Engineer: The target is a DUF2508 family protein from Clostridium: MSKDSLVDYIKSVLNGNHENARILKAIDETKLEIEAAKSVFDSVDDPLLIEAAIYAEEAARKRYSHLMTLAKQRGITVNRNYILSKNIKFAE

The starting antibody Fv is: VH: QVQLVQSGAEVKKPGASVKVSCKAFGYDFTFYEIHWVRQAPGQGLEWVGWIDPDDGDTNYAQKFQGRVTMTRDTSISTAYMELSRLRSDDTAVYYCARALFLALALFIWGQGTMVTVSS VL: DIQMTQSPSSVSASVGDRVTIACRASESRRKRFNWYQQRPGKAPQLLIYAASLLLSGVPSRFSGSGSGTDFTLTINSLQPEDFATYYCQQGNDSPTTFGGGTKLEIK

Predicted complex (target, then binder):
């Protein structure tokens, strides 16, 4: 194996890890969207805004489910502990 | 159409076990929690527990801890509730229901499964 | 576990009457509070979720209100099909808990 072939192999592995990192970041962002929707639900009294928060939370959970499927297809291990261990902070 | 279809009525002797099934139609089975609620004849609603069909995680009411097991088979979109060491006061209709996440509102209910425990 | 006190346990009323059913939680549930109707021999059906939101298809004579610990279900101008048992449910914590029920009977 030439040095150029080894370099190409290493770049391929790093590109795969970059895509995995992007998927993991998107999962973390979706978690924040879910928590934001819960916070809005708790803070509003208008029935239309309450209903909007419920739909927003469901939409974010559907995106989360899609991203989890992509992670499984790529062999990425994602669990609830990984998400919690990211020290995610929520806006008040 | 979205619906939950449960297995048929069961008659059991005290000390036996029963396993009730709940098959989901018309939606992504793994997306919503399945809750189990029972109702003894002439009585109110009693929450038994839930299962998350995605990862199989469960939560049981303290009264049933150690006697109830909830499982699922995602390949056939079916949830199960097994109750062991049956007593006569376990006689009830057992319902499965699909929950909304934010308020745990039980939007879709199965038709119920009568479990009768008699000597 | 959250204690749920539902009152009255039964009420007799006539078609056209207004009925109010109350439920109190031992701790604040904010708006995570739901109401169900159960006709004899049938599974419960969701009427109201998030304290005040009517499920699609539920008649507008049904209304829910409350936040925190005190919640009410009101039925204006009772119809024959409204004679059933009603349950409240808190959905803020797992385990979720139900009120003891209110049987609405024809006078």
């Amino acid at each position: 194996m030439s040095k150029d072939s080894l370099v190409d192999y290493i770049k391929s592995v790093l590109n795969g890890n970059h895509e995995n990192a992007r998927i993991l970041k998107a999962i973390d962002e979706t978690k924040l969207e879910i928590e934001a929707a819960k916070s809005v639900f708790d803070s509003v009294d208008d029935p239309l805004l309450i209903e909007a928060a419920i739909y927003a939370e469901e939409a974010a959970r559907k995106r989360y489910s899609h991203l989890m499927t992509l992670a499984k297809q790529r062999g990425i291990t994602v669990n609830r502990n990984y998400i919690l261990s990211k020290n995610i902070k929520f806006a008040e | 159409q979205v619906q939950l279809v449960q297995s048929g009525a069961e008659v059991k002797k005290p000390g036996a076990s029963v396993k009730v099934s709940c098959k989901a139609f018309g939606y992504d089975f793994t997306f919503y929690e399945i809750h189990w609620v029972r109702q003894a004849p002439g009585q109110g609603l009693e929450w038994v527990g839930w299962i998350d069909p995605d990862d199989g995680d469960t939560n049981y009411a303290q009264k049933f801890q150690g006697r109830v097991t909830m499982t699922r088979d995602t390949s056939i979109s079916t949830a199960y509730m097994e109750l062991s060491r049956l007593r006569s006061d376990d006689t009830a209709v057992y319902y499965c229901a699909r929950a909304l996440f934010l308020a745990l509102a039980l939007f879709i209910w199965g038709q119920g499964t009568m479990v009768t425990v008699s000597s | 576990d959250i204690q749920m006190t539902q009152s009255p346990s039964s009420v007799s009323a006539s078609v056209g009457d207004r009925v109010t059913i109350a439920c109190r939680a031992s701790e604040s549930r904010r708006k995570r509070f739901n109401w169900y109707q159960q006709r004899p021999g049938k599974a419960p059906q969701l009427l109201i979720y998030a304290a005040s939101l009517l499920l699609s298809g539920v008649p507008s004579r049904f209304s829910g209100s409350g936040s925190g610990t005190d919640f009410t279900l009101t039925i204006n101008s009772l119809q024959p099909e409204d004679f059933a048992t009603y349950y409240c449910q808190q959905g803020n914590d797992s385990p979720t808990t139900f009120g003891g029920g209110t049987k609405l009977e024809i006078k």

How does it sit?

Analyst: All structures and binding outcomes here are computed, not measured. H: and L: mark the antibody's heavy and light chains, each numbered sequentially; unprefixed residues are the target's.

The Fv lies against a helical face. In CDR-H3, H:Leu102 nestles among Lys38, Phe41, Ile54 and Glu57. Basic CDR-L1 residues pair with Asp42 and Asp45, while CDR-H1 reaches Glu58, Arg61 and Lys62.

Engineer: Is H:Phe31→Gln/L:Tyr49→Arg/L:Leu53→Arg an improvement or a regression?

Analyst: A large predicted regression. Originally, H:Phe31 rests against Arg61 and Lys62, L:Tyr49 against Ile54, and L:Leu53 against Pro47, Ile50 and Glu51. Polar replacements may spoil that packing, but the candidate cannot be placed reliably, and no mutation is isolated.

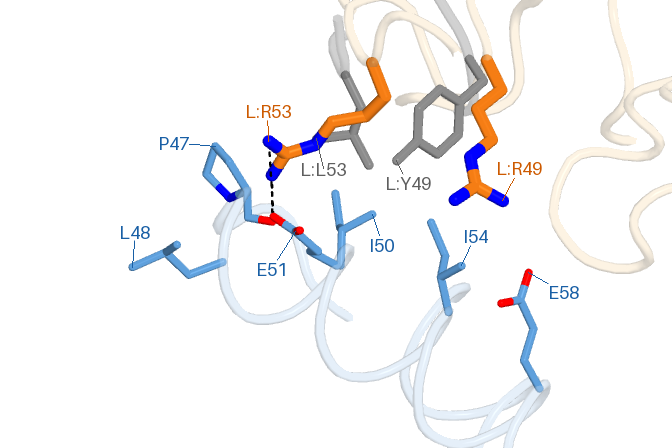
L:Leu53→Arg/L:Tyr49→Arg near Pro47, Ile50 and Ile54, with old side chains gray, new ones orange and target residues blue. Dashes in these pictures mark polar contacts in a single prediction; only those that persist from model to model count as bonds in the text.

Engineer: Does H:Tyr32→Met/H:Leu102→Trp make a better or a worse binder?

Analyst: A worse one, as modelled. Methionine lacks the hydroxyl that likely bonds H:Tyr32 to Glu58, and tryptophan may crowd the leucine's niche. Without a trustworthy pose, both explanations are tentative.

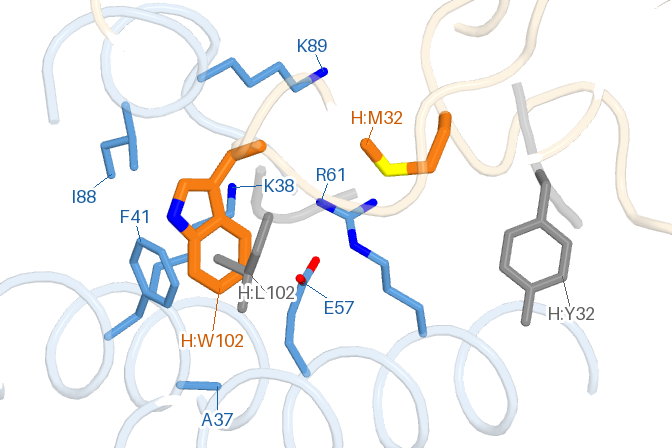
H:Leu102→Trp/H:Tyr32→Met near Lys38, Phe41, Glu57 and Arg61.

Engineer: I only have budget for improvements. Does H:Asp57→Trp/H:Leu102→Val qualify?

Analyst: It doesn't; predicted binding is flat. Neither residue at H:57 holds a lasting contact. The shorter valine keeps Phe41 and Ile54 but loses Lys38 and Glu57, and neighbours lose some packing. Perhaps the hydrophobic contacts are the ones H:102 most needs.

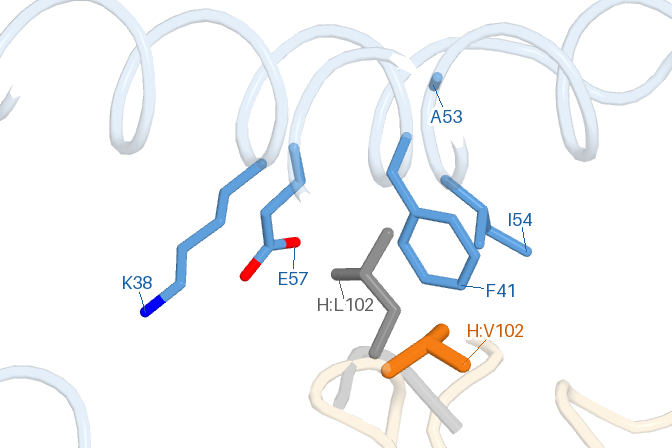
H:Leu102→Val near Phe41 and Ile54.

Engineer: Is L:Arg32→Asn an improvement or a regression?

Analyst: A predicted regression. This CDR-L1 arginine lies against Phe41 and forms a salt bridge with Asp42. The new pose is uncertain, but short, neutral asparagine probably cannot fill both roles.

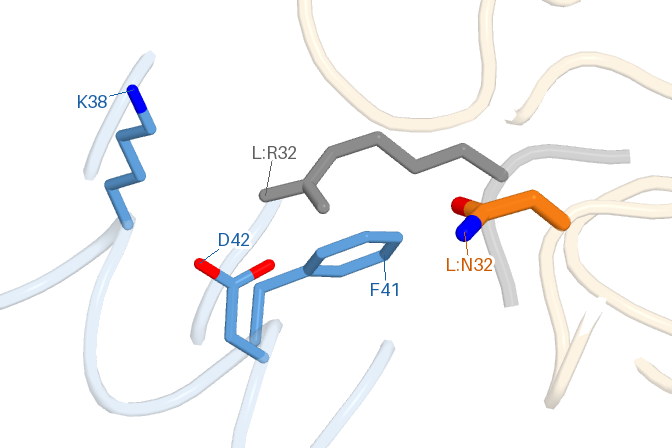
L:Arg32→Asn near Phe41 and Asp42.

Engineer: Is the binder better or worse with H:Phe101→Leu/L:Arg32→Lys?

Analyst: Worse, by prediction, and with no dependable pose. Leucine removes the ring resting on Arg61, while lysine keeps the charge but lacks arginine's flat guanidinium group. Either could be responsible.

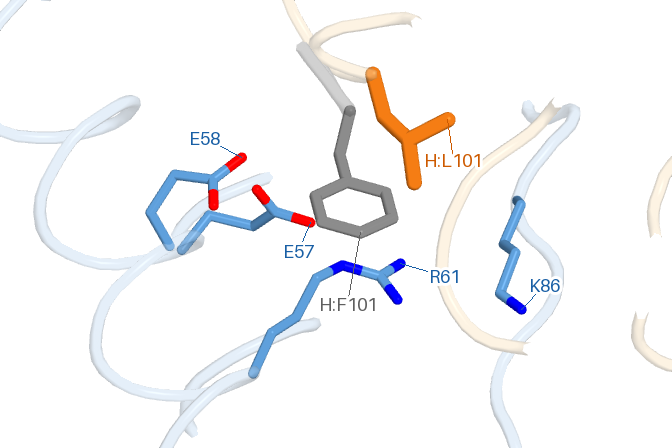
H:Phe101→Leu near Glu57 and Arg61.

Engineer: Does H:Ala103→Thr earn a place in the budget?

Analyst: It does; predicted binding goes up. This CDR-H3 alanine has no persistent contact, whereas threonine reaches Phe41, plausibly filling space beside the ring. H:Trp50 also gains contact with Asn87. This becomes the parent sequence.

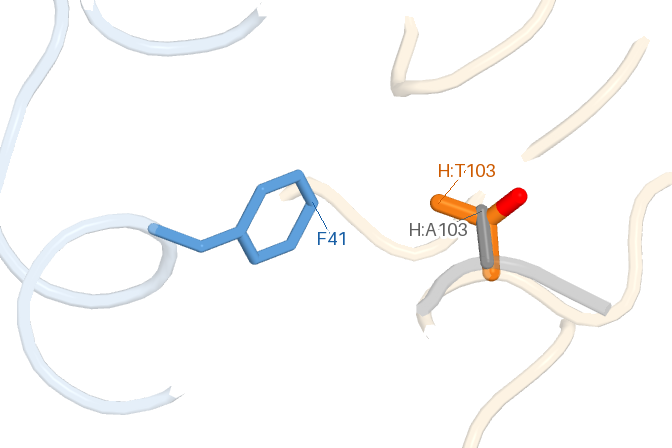
H:Ala103→Thr beside Phe41, with the old binder laid onto the new pose.

Engineer: Is H:Phe101→Ser an improvement or a regression over that parent?

Analyst: A regression in the prediction. Serine keeps contact with Arg61 and adds hydrogen bonds to it and Glu57, so the contacts don't explain the decline.

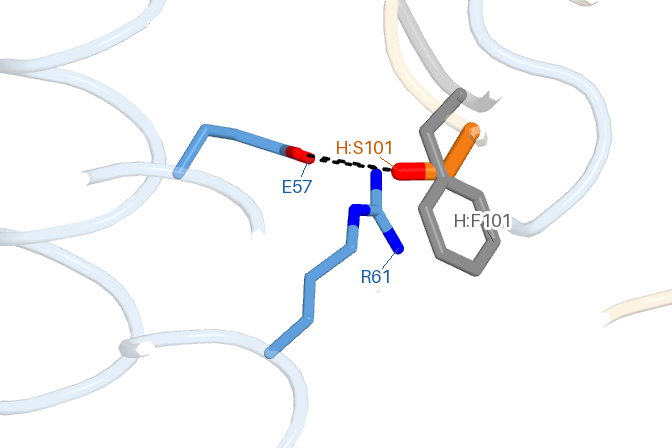
H:Phe101→Ser near Glu57 and Arg61.

Engineer: Does L:Ala50→Ser give a better or a worse binder?

Analyst: A far worse one, computationally. In CDR-L2, alanine sits against Phe41; serine only grazes Phe41, Ile50 and Ile54. The Fv shifts, gaining a salt bridge from H:Asp54 to Arg80 but separating H:Leu100 from Ile54 and L:Leu53 from Pro47. A hydroxyl is probably costly to bury in this greasy patch.

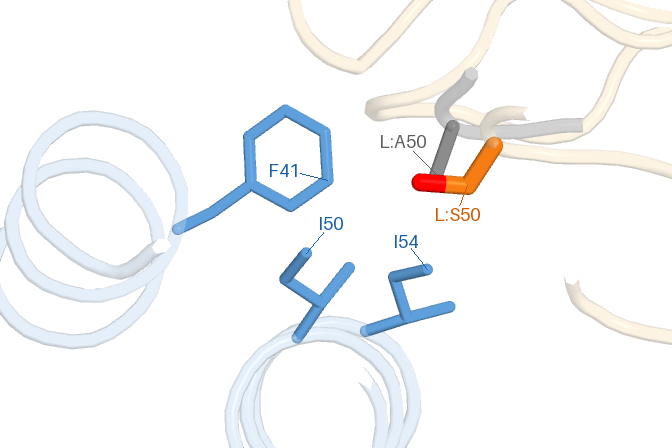
L:Ala50→Ser near Phe41, Ile50 and Ile54.

Engineer: Does H:Glu33→Asn/H:Asp54→Glu/H:Leu100→Gln qualify for the budget?

Analyst: It qualifies; modelled binding rises. H:Asn33 hydrogen-bonds to Asn87, which glutamate only brushes. In CDR-H2, the longer H:Glu54 forms a salt bridge with Lys86, where aspartate has no stable partner. H:Gln100 retains the Ile54 contact. Lys86 also gains packing from H:Asp52 and bonds to the backbones of H:Thr30 and H:Phe31. Gripping this target loop may explain the gain, though no single mutation can claim it. All three enter the parent sequence.

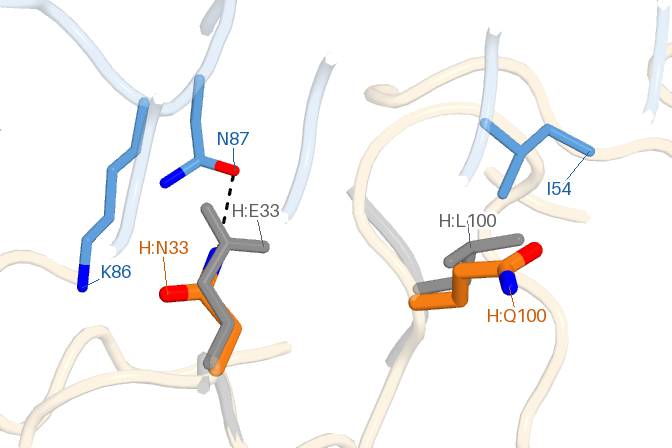
H:Leu100→Gln/H:Glu33→Asn near Ile54, Lys86 and Asn87.

Engineer: On this parent, is H:Phe101→Ser an improvement or a regression?

Analyst: Neither; it is predicted to perform on par. Packing against Arg61 and Lys86 gives way to hydrogen bonds with Glu57 and Arg61. The H:Phe31 backbone switches its bond from Lys86 to Arg61, and some neighbouring contact with Ser65 and Lys86 disappears. The trades appear to cancel.

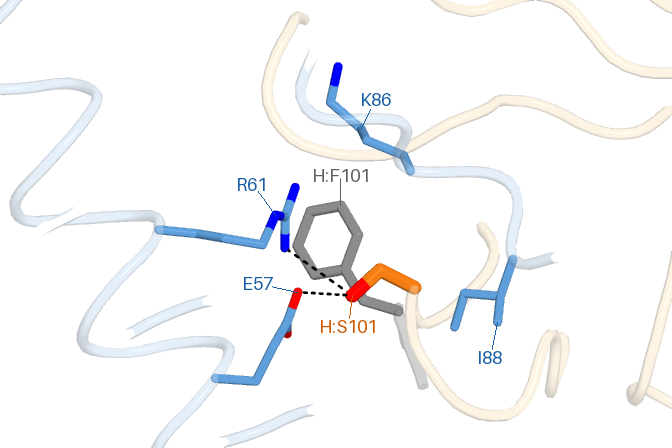
H:Phe101→Ser near Glu57, Arg61 and Lys86.

Engineer: Does H:Phe31→Ile/H:Phe101→Ser make it better or worse?

Analyst: Better, by prediction. H:Ile31 gives up Lys62 and Lys86, fits against Arg61, Tyr64 and Ser65, and bonds to Arg61 through its backbone. H:Ser101 again bonds to Glu57 and Arg61. H:Asp28 gains Ser65 and H:Tyr32 gains Arg61, although H:Asn33 loses its Asn87 bond. Since serine alone is neutral on this parent, isoleucine makes the difference in its company, perhaps by letting CDR-H1 settle closer. Both mutations carry forward.

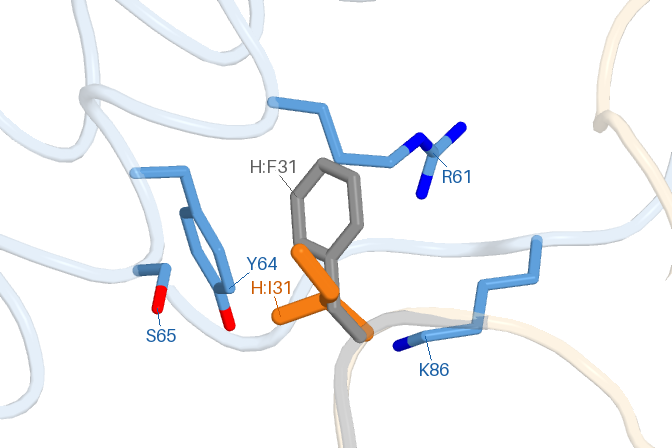
H:Phe31→Ile near Arg61, Tyr64 and Ser65, with the old binder laid onto the new pose.

Engineer: Is H:Asp57→Pro/H:Leu102→Ile/L:Tyr49→Gly worth funding?

Analyst: No; expected binding goes down. Isoleucine keeps leucine's partners, but glycine removes the framework tyrosine's contact with Ile54, and proline loses a faint touch on Asn87. The pose moves, adding some contacts but breaking the bond from H:Tyr32 to Lys62. Uncovering Ile54 is a possible cause, as is altered backbone flexibility.

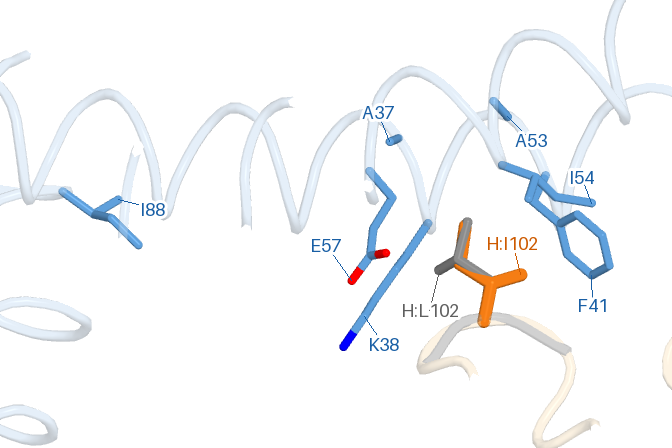
H:Leu102→Ile near Lys38, Phe41, Ile54 and Glu57.

Engineer: Is H:Glu54→Asp/H:Ser101→Phe an improvement or a regression?

Analyst: A predicted regression. In the parent, H:Glu54 bonds to Tyr64 and pairs with Lys86; aspartate hardly reaches the lysine, suggesting that length matters. Phenylalanine replaces serine's hydrogen bonds with packing, and H:Ile31 loses Tyr64 and its Arg61 bond. The two effects cannot be separated.

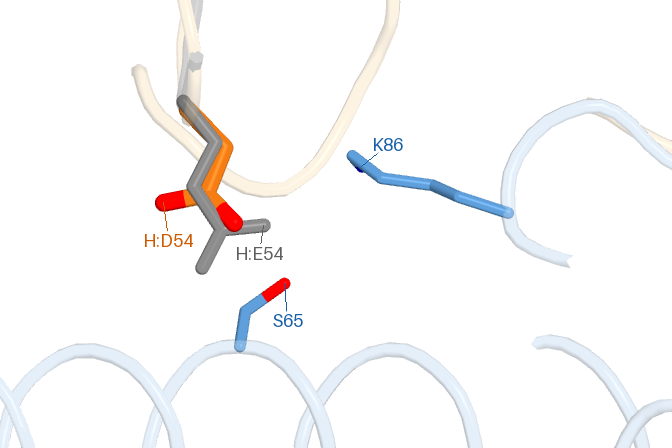
H:Glu54→Asp near Ser65 and Lys86, with the old binder laid onto the new pose.

Engineer: Is the binder better or worse with H:Asp52→Asn/L:Arg29→Asn?

Analyst: Neither; computed binding stays comparable. H:Asn52 loses aspartate's salt bridge with Lys86 and merely skims Ser85, while L:29 has no regular partner either way. The Fv shifts, and H:Tyr32 loses its Lys62 bond. The bridge seems dispensable, perhaps because H:Glu54 also pairs with Lys86. The parent sequence stays.

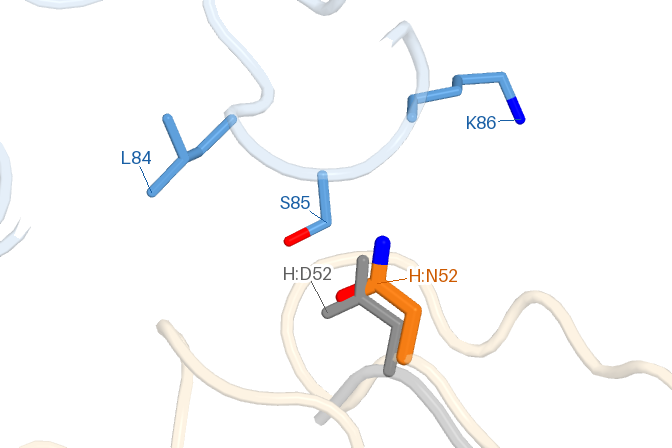
H:Asp52→Asn near Ser85 and Lys86.

Engineer: Does H:Ile31→Glu/H:Gln100→Met/H:Thr103→Asp qualify for the budget?

Analyst: It doesn't; predicted binding falls sharply. In an altered pose, H:Glu31 trades isoleucine's contacts for a salt bridge with Lys62. Methionine loses the hydrogen bonds that H:Gln100 makes to Glu57 and Glu58 in the parent. H:Asp103 leaves Phe41 and Ile54 for Asn87, plausibly because a charge suits that hydrophobic patch poorly. Any of these could contribute.

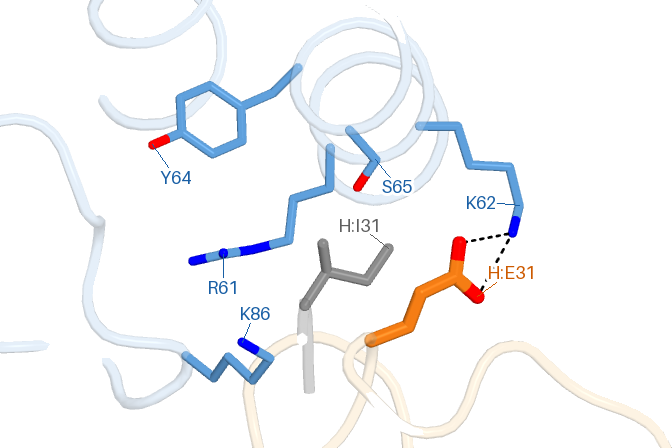
H:Ile31→Glu near Arg61, Lys62, Tyr64 and Ser65.

Engineer: Is H:Asp28→Thr/L:Arg32→Trp an improvement or a regression?

Analyst: A regression, as modelled. Threonine preserves the Ser65 contacts. Tryptophan still meets Phe41 but cannot form the Asp42 salt bridge. As the Fv moves, L:Lys31 pairs with Asp45 and H:Tyr32 loses its Lys62 bond. Losing arginine is the likelier cause, given the other candidates that replace it.

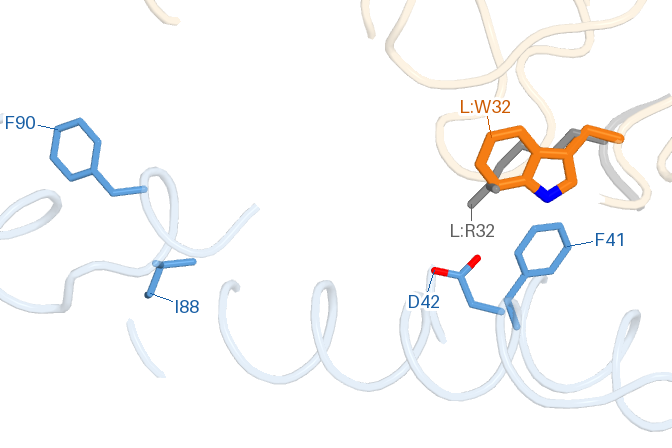
L:Arg32→Trp near Phe41 and Asp42.

Engineer: Which design comes out best overall?

Analyst: The one carrying H:Phe31→Ile/H:Glu33→Asn/H:Asp54→Glu/H:Leu100→Gln/H:Phe101→Ser/H:Ala103→Thr. It is predicted to bind far better than the start, with moderate confidence in its interface. Its sequence is: VH: QVQLVQSGAEVKKPGASVKVSCKAFGYDFTIYNIHWVRQAPGQGLEWVGWIDPEDGDTNYAQKFQGRVTMTRDTSISTAYMELSRLRSDDTAVYYCARAQSLTLALFIWGQGTMVTVSS VL: DIQMTQSPSSVSASVGDRVTIACRASESRRKRFNWYQQRPGKAPQLLIYAASLLLSGVPSRFSGSGSGTDFTLTINSLQPEDFATYYCQQGNDSPTTFGGGTKLEIK

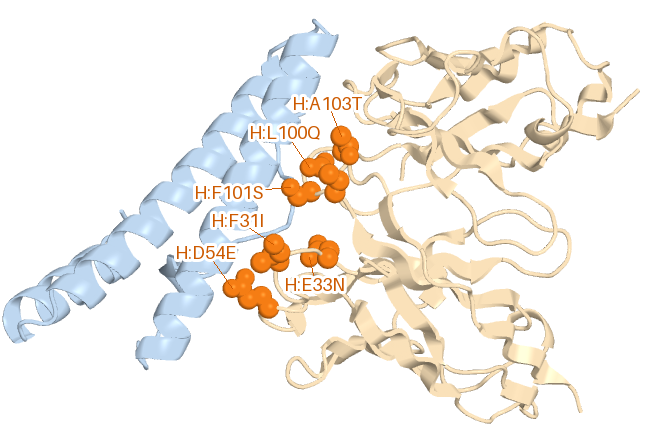
The final complex, with the target pale blue, the binder pale orange and side chains that differ from the start as orange spheres.

Engineer: What does this target want from a binder?

Analyst: The predictions favor compact, uncharged side chains around Phe41 and Ile54: threonine at H:103, leucine at H:102 (valine seems tolerated) and alanine at L:50, flanked by L:Tyr49. They favor arginine at L:32, which serves both Phe41 and Asp42.

Along Glu57, Glu58 and Arg61, they favor hydrogen bonding from H:Tyr32, H:Gln100 and H:Ser101, though the serine accompanies a gain only when H:Ile31 sits against Arg61, Tyr64 and Ser65. Lys86 appears best reached by the longer acid, glutamate, at H:54.

They disfavor a hydroxyl at L:50 and replacing L:Arg32. On less direct evidence from combined mutations, they also argue against charge at H:31 or H:103, tryptophan at H:102, and removing the packing of L:Tyr49 and L:Leu53.